A minibinder against a periplasmic protein from Pseudomonadota

The surface this binder covers consists of one face of a helix, the edge of a strand and nearby loops on the target, a periplasmic protein from Pseudomonadota. It offers nonpolar side chains, exposed backbone groups and some charged residues. The binder is a helical protein of 89 residues.

Target sequence: MNIRTAFALCAIALSAAAAAYAKEIKIDANNTPYSEADAQKLAATAVGMGVKEPISLNGGSGSITVSGSSATQCVFKVGNGGALQIQGLNCK

Starting binder sequence: GEEEEELEEIIEKIKEMIDDPEVADEVIKALKENPELLKQFIENFEENGPEKFEEIKEEIEDEEEAVELYKEQKLEMFKIFVELLEESR

This is the structural model for those sequences.
């Protein structure tokens, strides 16, 4: 086994981890009225913007702040209805 | 008008950013229905995306593999955001 083979195996392992990020995000806290399925989608969007796991979602009617272990935070503006209605996004 | 030209420029940018034509079409459809929100989304992505890519490069020495992983994560993020917009209609 040569050095190139070892590097290829490492890259494959990281690809599998990326797939897990795309589908199931570690959420430490969901302090919103929305379902876990909706929380996963909000978290995945925020992770794509630079927010790092583990994820915390805080808020409710009007806005949701999605934060994690990185400095980046995303604020989703949402409607006041029972269903999740995205009206704005600001990540910083 | 000038707004239509700006929208066409954003559409072309989306087609360049997204390698999957089916996902690109879905994003373009969402842009036409909710252009301000999609523009905010793209602006936030462009501003914060480089930091995400740098994190991937810290874990992966092979730059081509890092680029492919970033492309896959970007594609999935766009799909998920479009799904959120479609659910909130």
């Amino acid at each position: 086994m040569n050095i190139r083979t070892a590097f290829a195996l490492c890259a494959i392992a990281l690809s599998a981890a990326a797939a897990a990020y795309a589908k199931e995000i570690k959420i430490d806290a969901n302090n919103t009225p929305y379902s876990e399925a909706d929380a996963q989608k909000l978290a995945a969007t925020a992770v794509g913007m630079g927010v790092k796991e583990p994820i915390s979602l805080n808020g409710g009617s009007g806005s949701i702040t999605v934060s994690g272990s990185s400095a980046t935070q995303c604020v989703f503006k949402v409607g006041n209805g029972g269903a999740l209605q995205i009206q704005g996004l600001n990540c910083k | 008008g000038e707004e239509e030209e700006e929208l066409e420029e954003i559409i072309e940018k989306i087609k360049e950013m997204i390698d999957d034509p089916e996902v690109a079409d879905e994003v373009i459809k969402a842009l036409k229905e909710n252009p301000e929100l999609l523009k905010q989304f793209i602006e936030n992505f462009e501003e914060n995306g480089p930091e995400k890519f740098e994190e991937i490069k810290e874990e992966i020495e092979d730059e081509e593999e890092a680029v492919e992983l970033y492309k896959e994560q970007k594609l999935e993020m766009f799909k998920i955001f479009v799904e959120l917009l479609e659910e909130s209609r």

At the start, the binder's third helix sets Leu37, Phe41 and Phe45 against a patch that includes target Thr45, Met49, Ile86 and Leu89, while binder Gln40 and Asn44 hydrogen bond to the strand's backbone. The fourth helix adds nonpolar contacts through Met77, Ile80, Phe81, Leu84 and Leu85. Binder Glu83 and Glu87 form salt bridges with target Lys41, and binder Glu55 forms one with target Lys52.

All structures and effects on binding here are computed predictions, and none has been measured.

Design 1. Bearing the Phe81Asp substitution, the binder is predicted to bind far less strongly than the starting design, which remains the running best. Phe81, on the fourth helix, rests against target Leu89. The variant has no reliable bound structure, so its contacts are unknown. A likely cost is that a carboxylate, which needs water or polar partners, replaces a ring facing nonpolar surface.

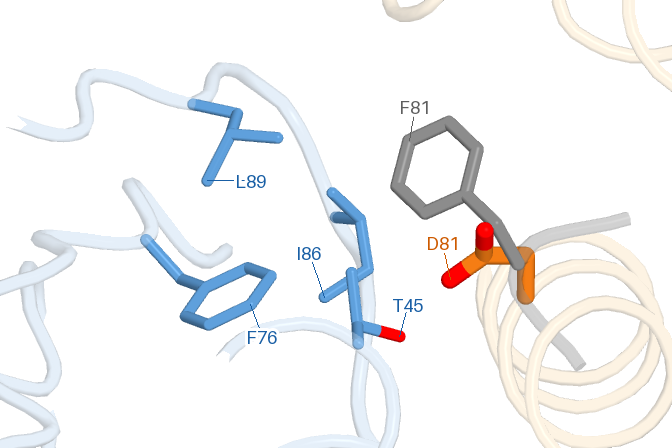
Phe81Asp laid onto the earlier design's pose, with the old side chain in gray, the new one in orange and target Thr45, Phe76, Ile86 and Leu89 in blue. The close-ups each come from a single predicted structure, whose polar contacts are dashed; only those that persist from model to model count as bonds in the text.

Design 2. In silico, the Leu84Lys variant's predicted affinity declines sharply relative to the running best. Binder Leu84 lies against Lys41 and Leu42 of the target helix, and the variant cannot be placed on the target with confidence. Lysine plausibly gives up a nonpolar fit while bringing a positive charge near target Lys41. Leucine stays.

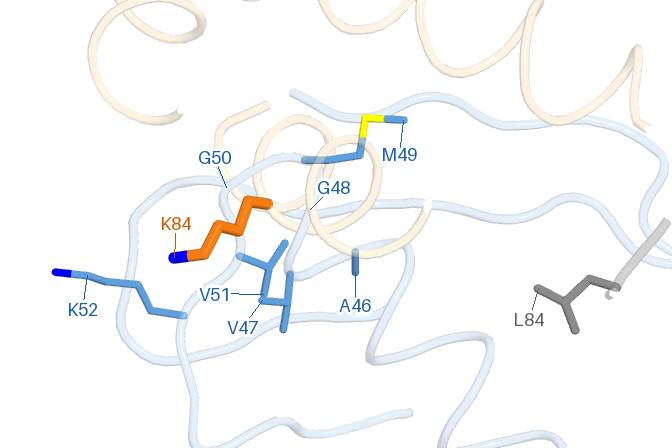
Leu84Lys laid onto the earlier design's pose, with target residues Ala46 through Lys52 drawn.

Design 3. In our computational screen, Phe81Ile is predicted to strengthen binding. Where phenylalanine touches target Leu89, isoleucine touches target Thr45. Elsewhere, binder Phe41 gains contact with target Ile86, binder Asn44 meets target Leu89, and binder Lys52 hydrogen bonds to the backbone of target Val47. Binder Glu55 loses its salt bridge to target Lys52. A smaller side chain that stays nonpolar, unlike aspartate, may let the helices settle more favorably. This becomes the running best.

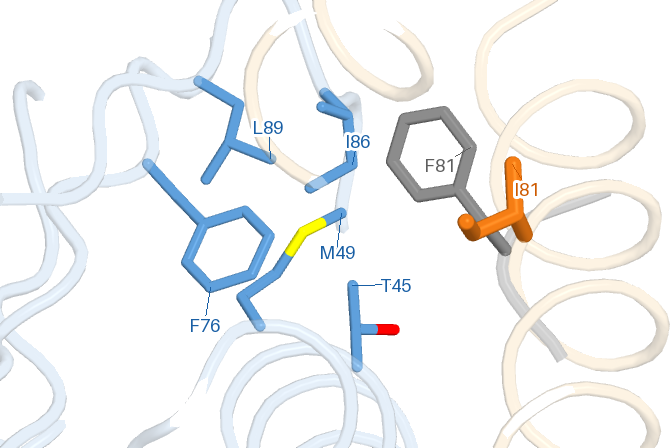
Phe81Ile with target Thr45, Met49, Phe76, Ile86 and Leu89.

Design 4. Introducing Glu59Leu into the binder greatly decreases its predicted affinity for the target. In the running best, Glu59 on the third helix forms a salt bridge with target Lys52. Leucine cannot supply that charge pairing, which may explain the loss, although the variant yields no dependable pose to inspect. The change is dropped.

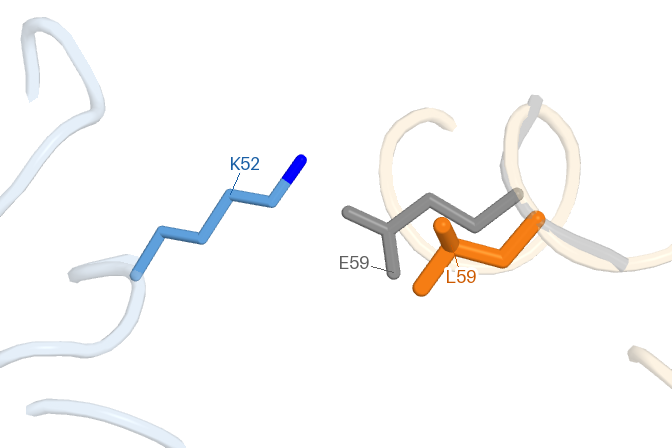
Glu59Leu laid onto the earlier design's pose, with target Lys52.

Design 5. With Glu55Gln, the binder is expected to bind the target more strongly. Glu55, on the third helix, now only grazes target Gly50, Lys52 and Ser70. Glutamine lies against Gly50 and Lys52 in the target loop and hydrogen bonds to the Gly50 backbone, while binder Leu84 loses a contact with target Ile86. An amide can donate a hydrogen bond to a backbone carbonyl, which a carboxylate cannot, and this probably suits the loop. Gln55 is carried forward.

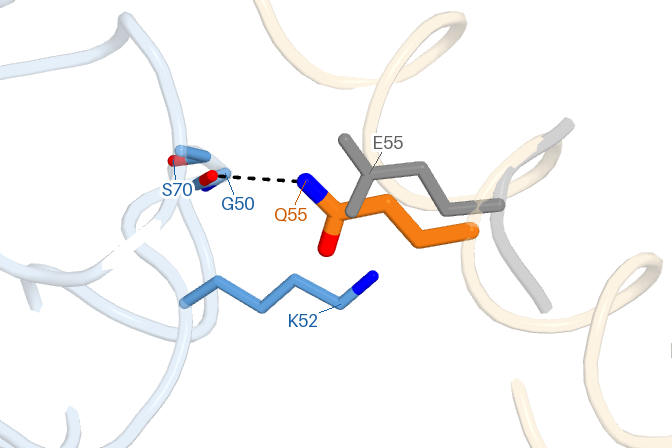
Glu55Gln with target Gly50, Lys52 and Ser70, the old binder laid onto the new pose.

Design 6. The Ile80Phe variant's computed affinity declines relative to the running best. Ile80, on the fourth helix, touches target Lys41, and phenylalanine keeps that contact while also reaching target Ala44. The added contact does not explain the decline, though the ring may be too bulky to sit comfortably against the target helix. Isoleucine stays.

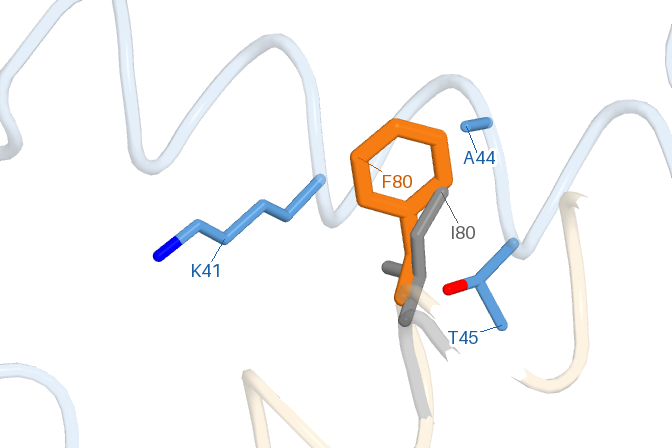
Ile80Phe with target Lys41, Ala44 and Thr45.

Design 7. In our screen, Ile80Asn and Leu84Ile together are predicted to weaken binding. Binder Asn80 only brushes target Lys41, Ala44 and Thr45, where isoleucine rests against Lys41. Binder Ile84 keeps contact with target Lys41 but trades Leu42 for Ile86. Both changes could loosen the fit against the target helix, and their effects cannot be separated. Neither is kept.

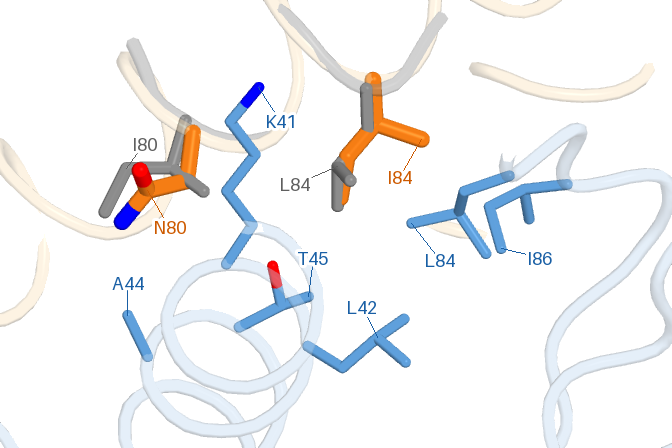
Ile80Asn and Leu84Ile with target Lys41, Leu42, Ala44, Thr45, Leu84 and Ile86.

Design 8. Introducing Asn44Gln leaves the binder's predicted affinity about unchanged. Both amides, projecting from the third helix, touch target Met49, Leu89 and Asn90. Asparagine hydrogen bonds to the backbone of target Leu89 and Cys91, whereas the longer glutamine keeps only the Cys91 bond. The strand edge appears to accept either arrangement. The running best retains Asn44.

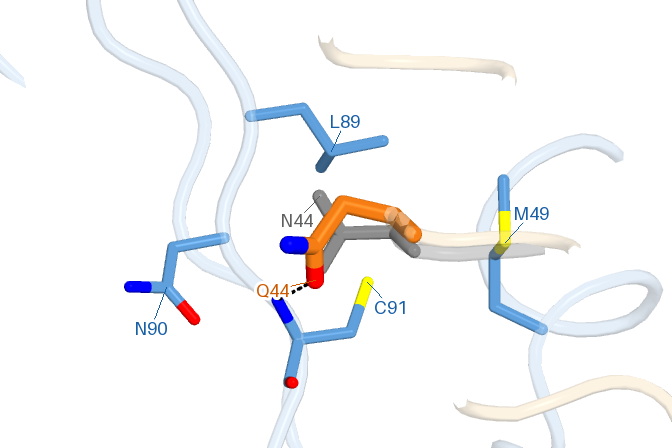
Asn44Gln with target Met49, Leu89, Asn90 and Cys91.

Design 9. Bearing Asn48Val, the binder is predicted to bind less strongly. Old and new side chains both touch target Met49, so the contacts do not account for the difference. Valine branches close to the backbone and may fit this spot on the third helix poorly, despite being nonpolar like methionine. Asn48 stays.

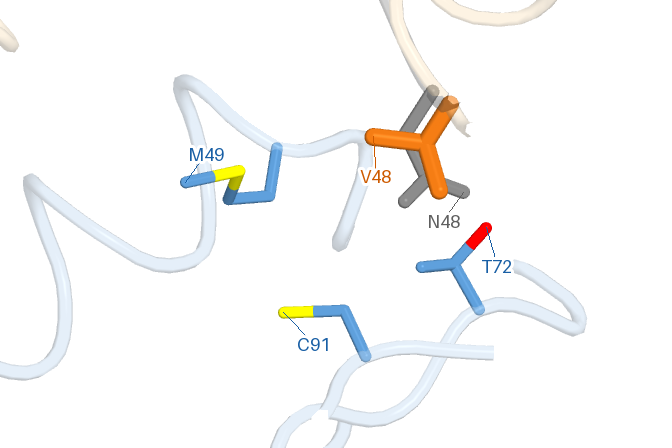
Asn48Val with target Met49, Thr72 and Cys91.

Design 10. The Lys52Arg variant's modelled affinity improves over the running best. Binder Lys52, on the third helix, touches target Val47 and Gly50 and hydrogen bonds to the Val47 backbone. Arginine lies against target Val47 and Gly48 without that bond, and binder Met77 loses contact with target Met49. The broad, flat guanidinium group may cover the end of the target helix better, where glycine leaves the backbone exposed. Arg52 is carried forward.

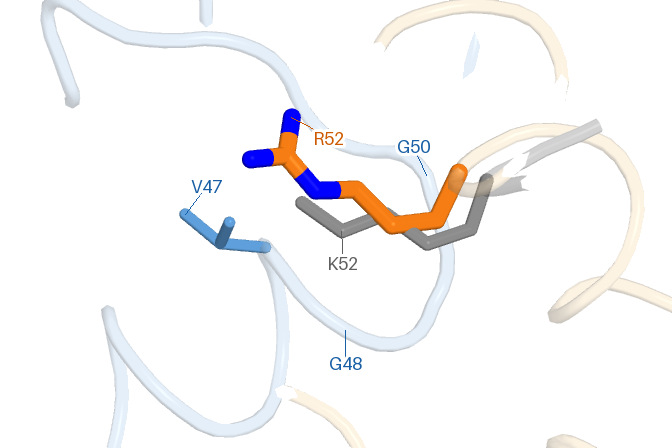
Binder Lys52Arg with target Val47, Gly48 and Gly50.

Design 11. In our screen, Gln40Asn, Asn44Gln and Met77Leu together are predicted to strengthen binding. Binder Asn40 preserves the hydrogen bond to the backbone of target Leu89 and now also nestles against that residue. Binder Gln44 again bonds to target Cys91 alone. On the fourth helix, Leu77 adds target Thr45 to the Gly48 contact made by methionine. Binder Glu58 gains a salt bridge with target Lys52, and binder Glu83 gains packing with target Lys41, while binder Leu37 and Ile81 lose target Gly88 and Thr45, respectively. Since Asn44Gln alone is neutral in design 8, the gain may come from the other changes or from the combination. All three enter the running best.

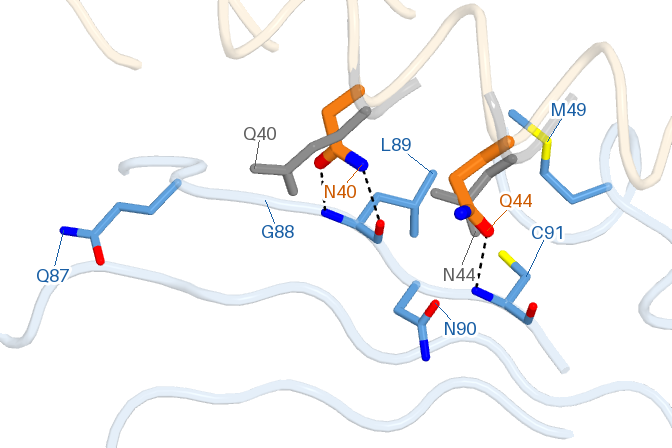
Gln40Asn and Asn44Gln with target Met49 and Gln87 through Cys91.

Design 12. Introducing Gln55Glu and Leu84Trp greatly decreases the binder's predicted affinity. Binder Glu55 still touches target Lys52 but loses the bond to the target Gly50 backbone. Binder Leu84 at this stage touches only target Lys41, while tryptophan also reaches Leu42, Thr45, Phe76 and Ile86. However, binder Phe41 loses target Thr45 and Phe76, and binder Leu37 loses target Ile86. Binder Arg52 gains a bond to the target Val47 backbone. The large ring may displace its neighbors, but the design also reverses a favorable change at position 55, so the blame cannot be assigned. Both changes are dropped.

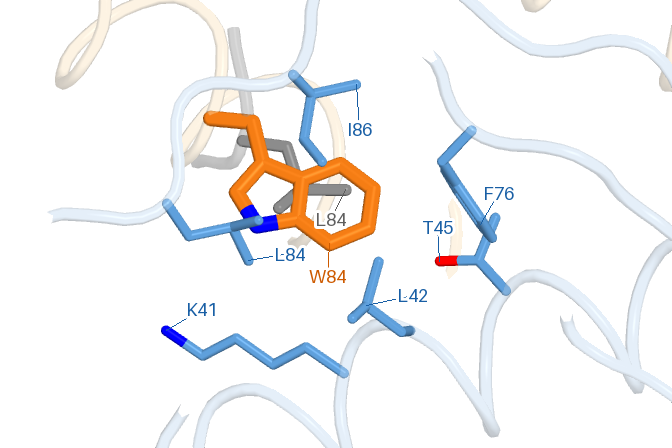
Leu84Trp with target Lys41, Leu42, Thr45, Phe76, Leu84 and Ile86, the old binder laid onto the new pose.

Design 13. With Leu84Asn, the binder is expected to bind less strongly. Asparagine leaves target Lys41 to touch target Ile86 and hydrogen bond to its backbone. Binder Phe41 gains target Met49 but loses Thr45, Phe76 and Ile86, and binder Arg52 bonds to the target Val47 backbone. The new hydrogen bonds apparently do not repay the disturbed nonpolar packing. Leu84 stays.

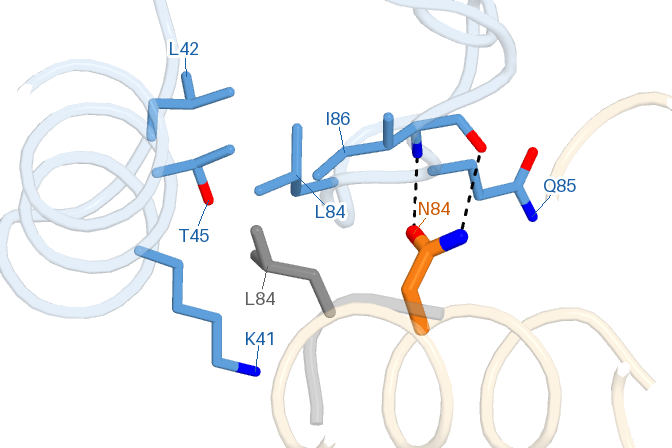
Leu84Asn with target Lys41, Leu42, Thr45, Leu84, Gln85 and Ile86.

Design 14. The computed affinity of the variant carrying Glu12Lys and Glu51Lys improves over the running best. Position 12, on the first helix, makes no lasting target contact with either side chain. On the third helix, Glu51 touches target Gly50 and hydrogen bonds to target Thr72, whereas lysine only skims target Met49, Gly50, Thr72 and Lys92. These contacts do not explain the gain. Reducing the negative charge of a very acidic binder might help, but neither change is tested alone. Both are carried forward.

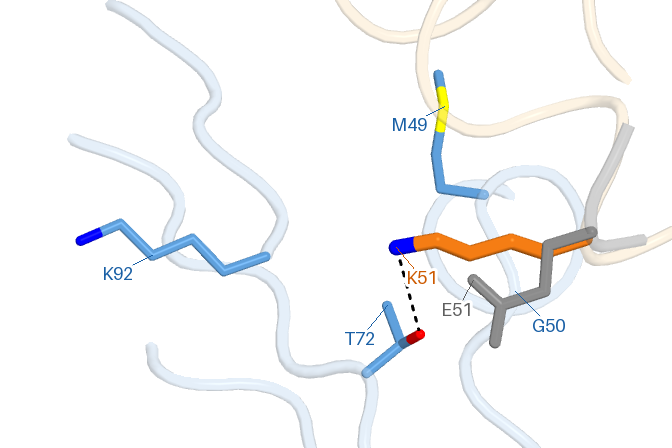
Glu51Lys with target Met49, Gly50, Thr72 and Lys92.

Design 15. In our screen, Glu47Lys is predicted to leave binding about unchanged. Glu47, on the third helix, has no persistent partner on the target. Lysine hydrogen bonds to the backbone of target Cys91, and binder Gln44 gains a bond to target Asn90. Such bonds may do little more than replace bonds to water. The running best keeps Glu47.

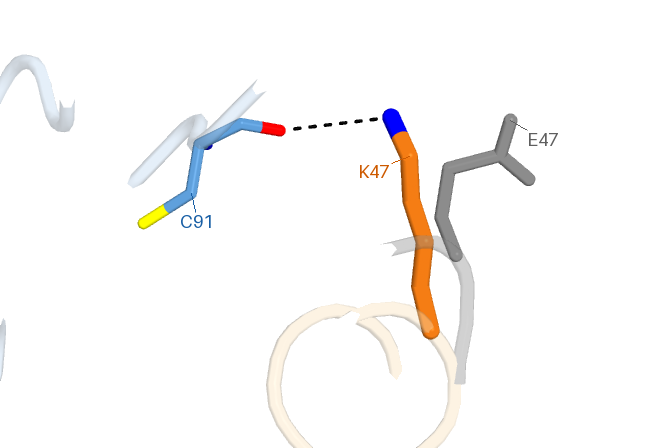
Glu47Lys with target Cys91.

Design 16. Introducing Ile80Thr leaves the binder's predicted affinity essentially unchanged. Threonine touches target Lys41 just as isoleucine does. Both branch at the first side-chain carbon, so, alongside the phenylalanine and asparagine designs, this suggests that a compact branched shape matters more here than being wholly nonpolar. Ile80 is retained.

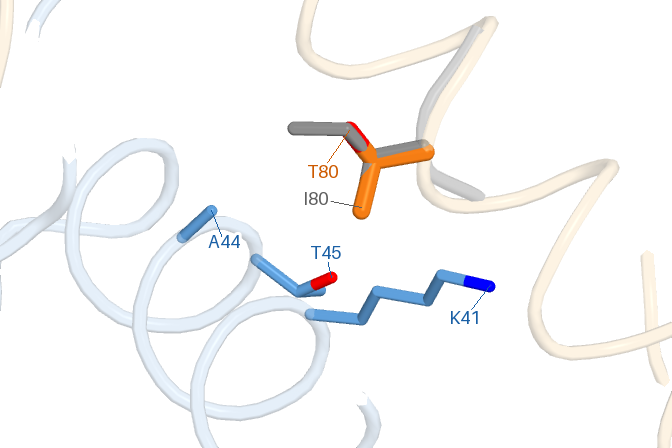
Ile80Thr with target Lys41, Ala44 and Thr45.

Design 17. Bearing Glu83Asp, the binder is predicted to bind with about the same strength. From the fourth helix, both acids touch target Lys41 and form a salt bridge with it. The flexible lysine can presumably accommodate the shorter partner. Glu83 stays.

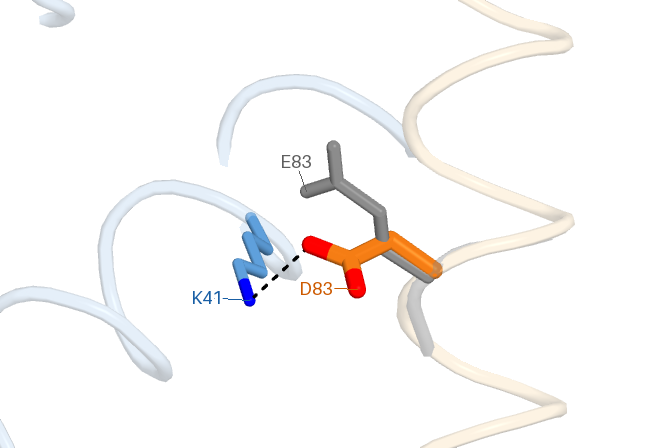
Glu83Asp with target Lys41.

The overall best is design 14, which is predicted to bind far better than the starting design and has a confidently modelled interface. It carries Glu12Lys, Gln40Asn, Asn44Gln, Glu51Lys, Lys52Arg, Glu55Gln, Met77Leu and Phe81Ile.

Final binder sequence: GEEEEELEEIIKKIKEMIDDPEVADEVIKALKENPELLKNFIEQFEENGPKRFEQIKEEIEDEEEAVELYKEQKLELFKIIVELLEESR

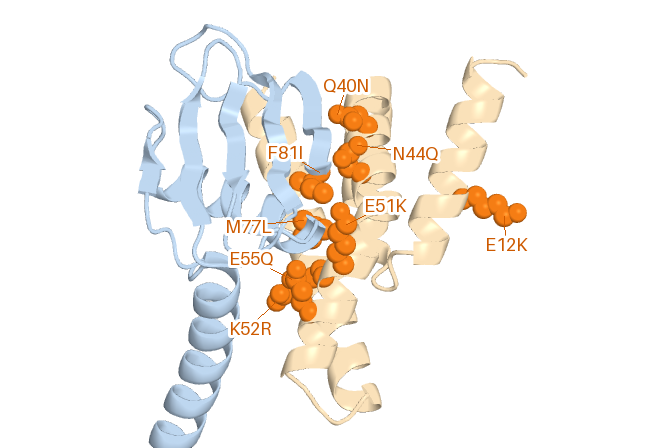
The whole final complex, with the target in pale blue, the binder in pale orange and the side chains that differ from the start as orange spheres.

The predictions favor a binder with a nonpolar center of moderately sized side chains. Binder Leu37, Phe41, Phe45 and Leu85 cover target Met49, Phe76, Ile86 and Leu89, though no change tests these positions directly. Isoleucine is the best residue tried at binder position 81, and leucine at 84, where it meets target Lys41 and Leu42. Binder position 80 accepts isoleucine or threonine, and Leu77, adopted as part of a group, covers target Thr45 and Gly48.

Around that center, the predictions favor amides at binder positions 40, 44 and 55, bonded to the backbone of target Leu89, Cys91 and Gly50, respectively. They also favor binder Arg52 at the end of the target helix, Asn48 over valine and Glu59 over leucine, with either acid at position 83 facing target Lys41. They disfavor aspartate at 81, lysine or asparagine at 84, and phenylalanine at 80. Extra contacts or hydrogen bonds do not by themselves improve predicted binding, and changes that draw binder Phe41 away from its nonpolar patch appear best avoided.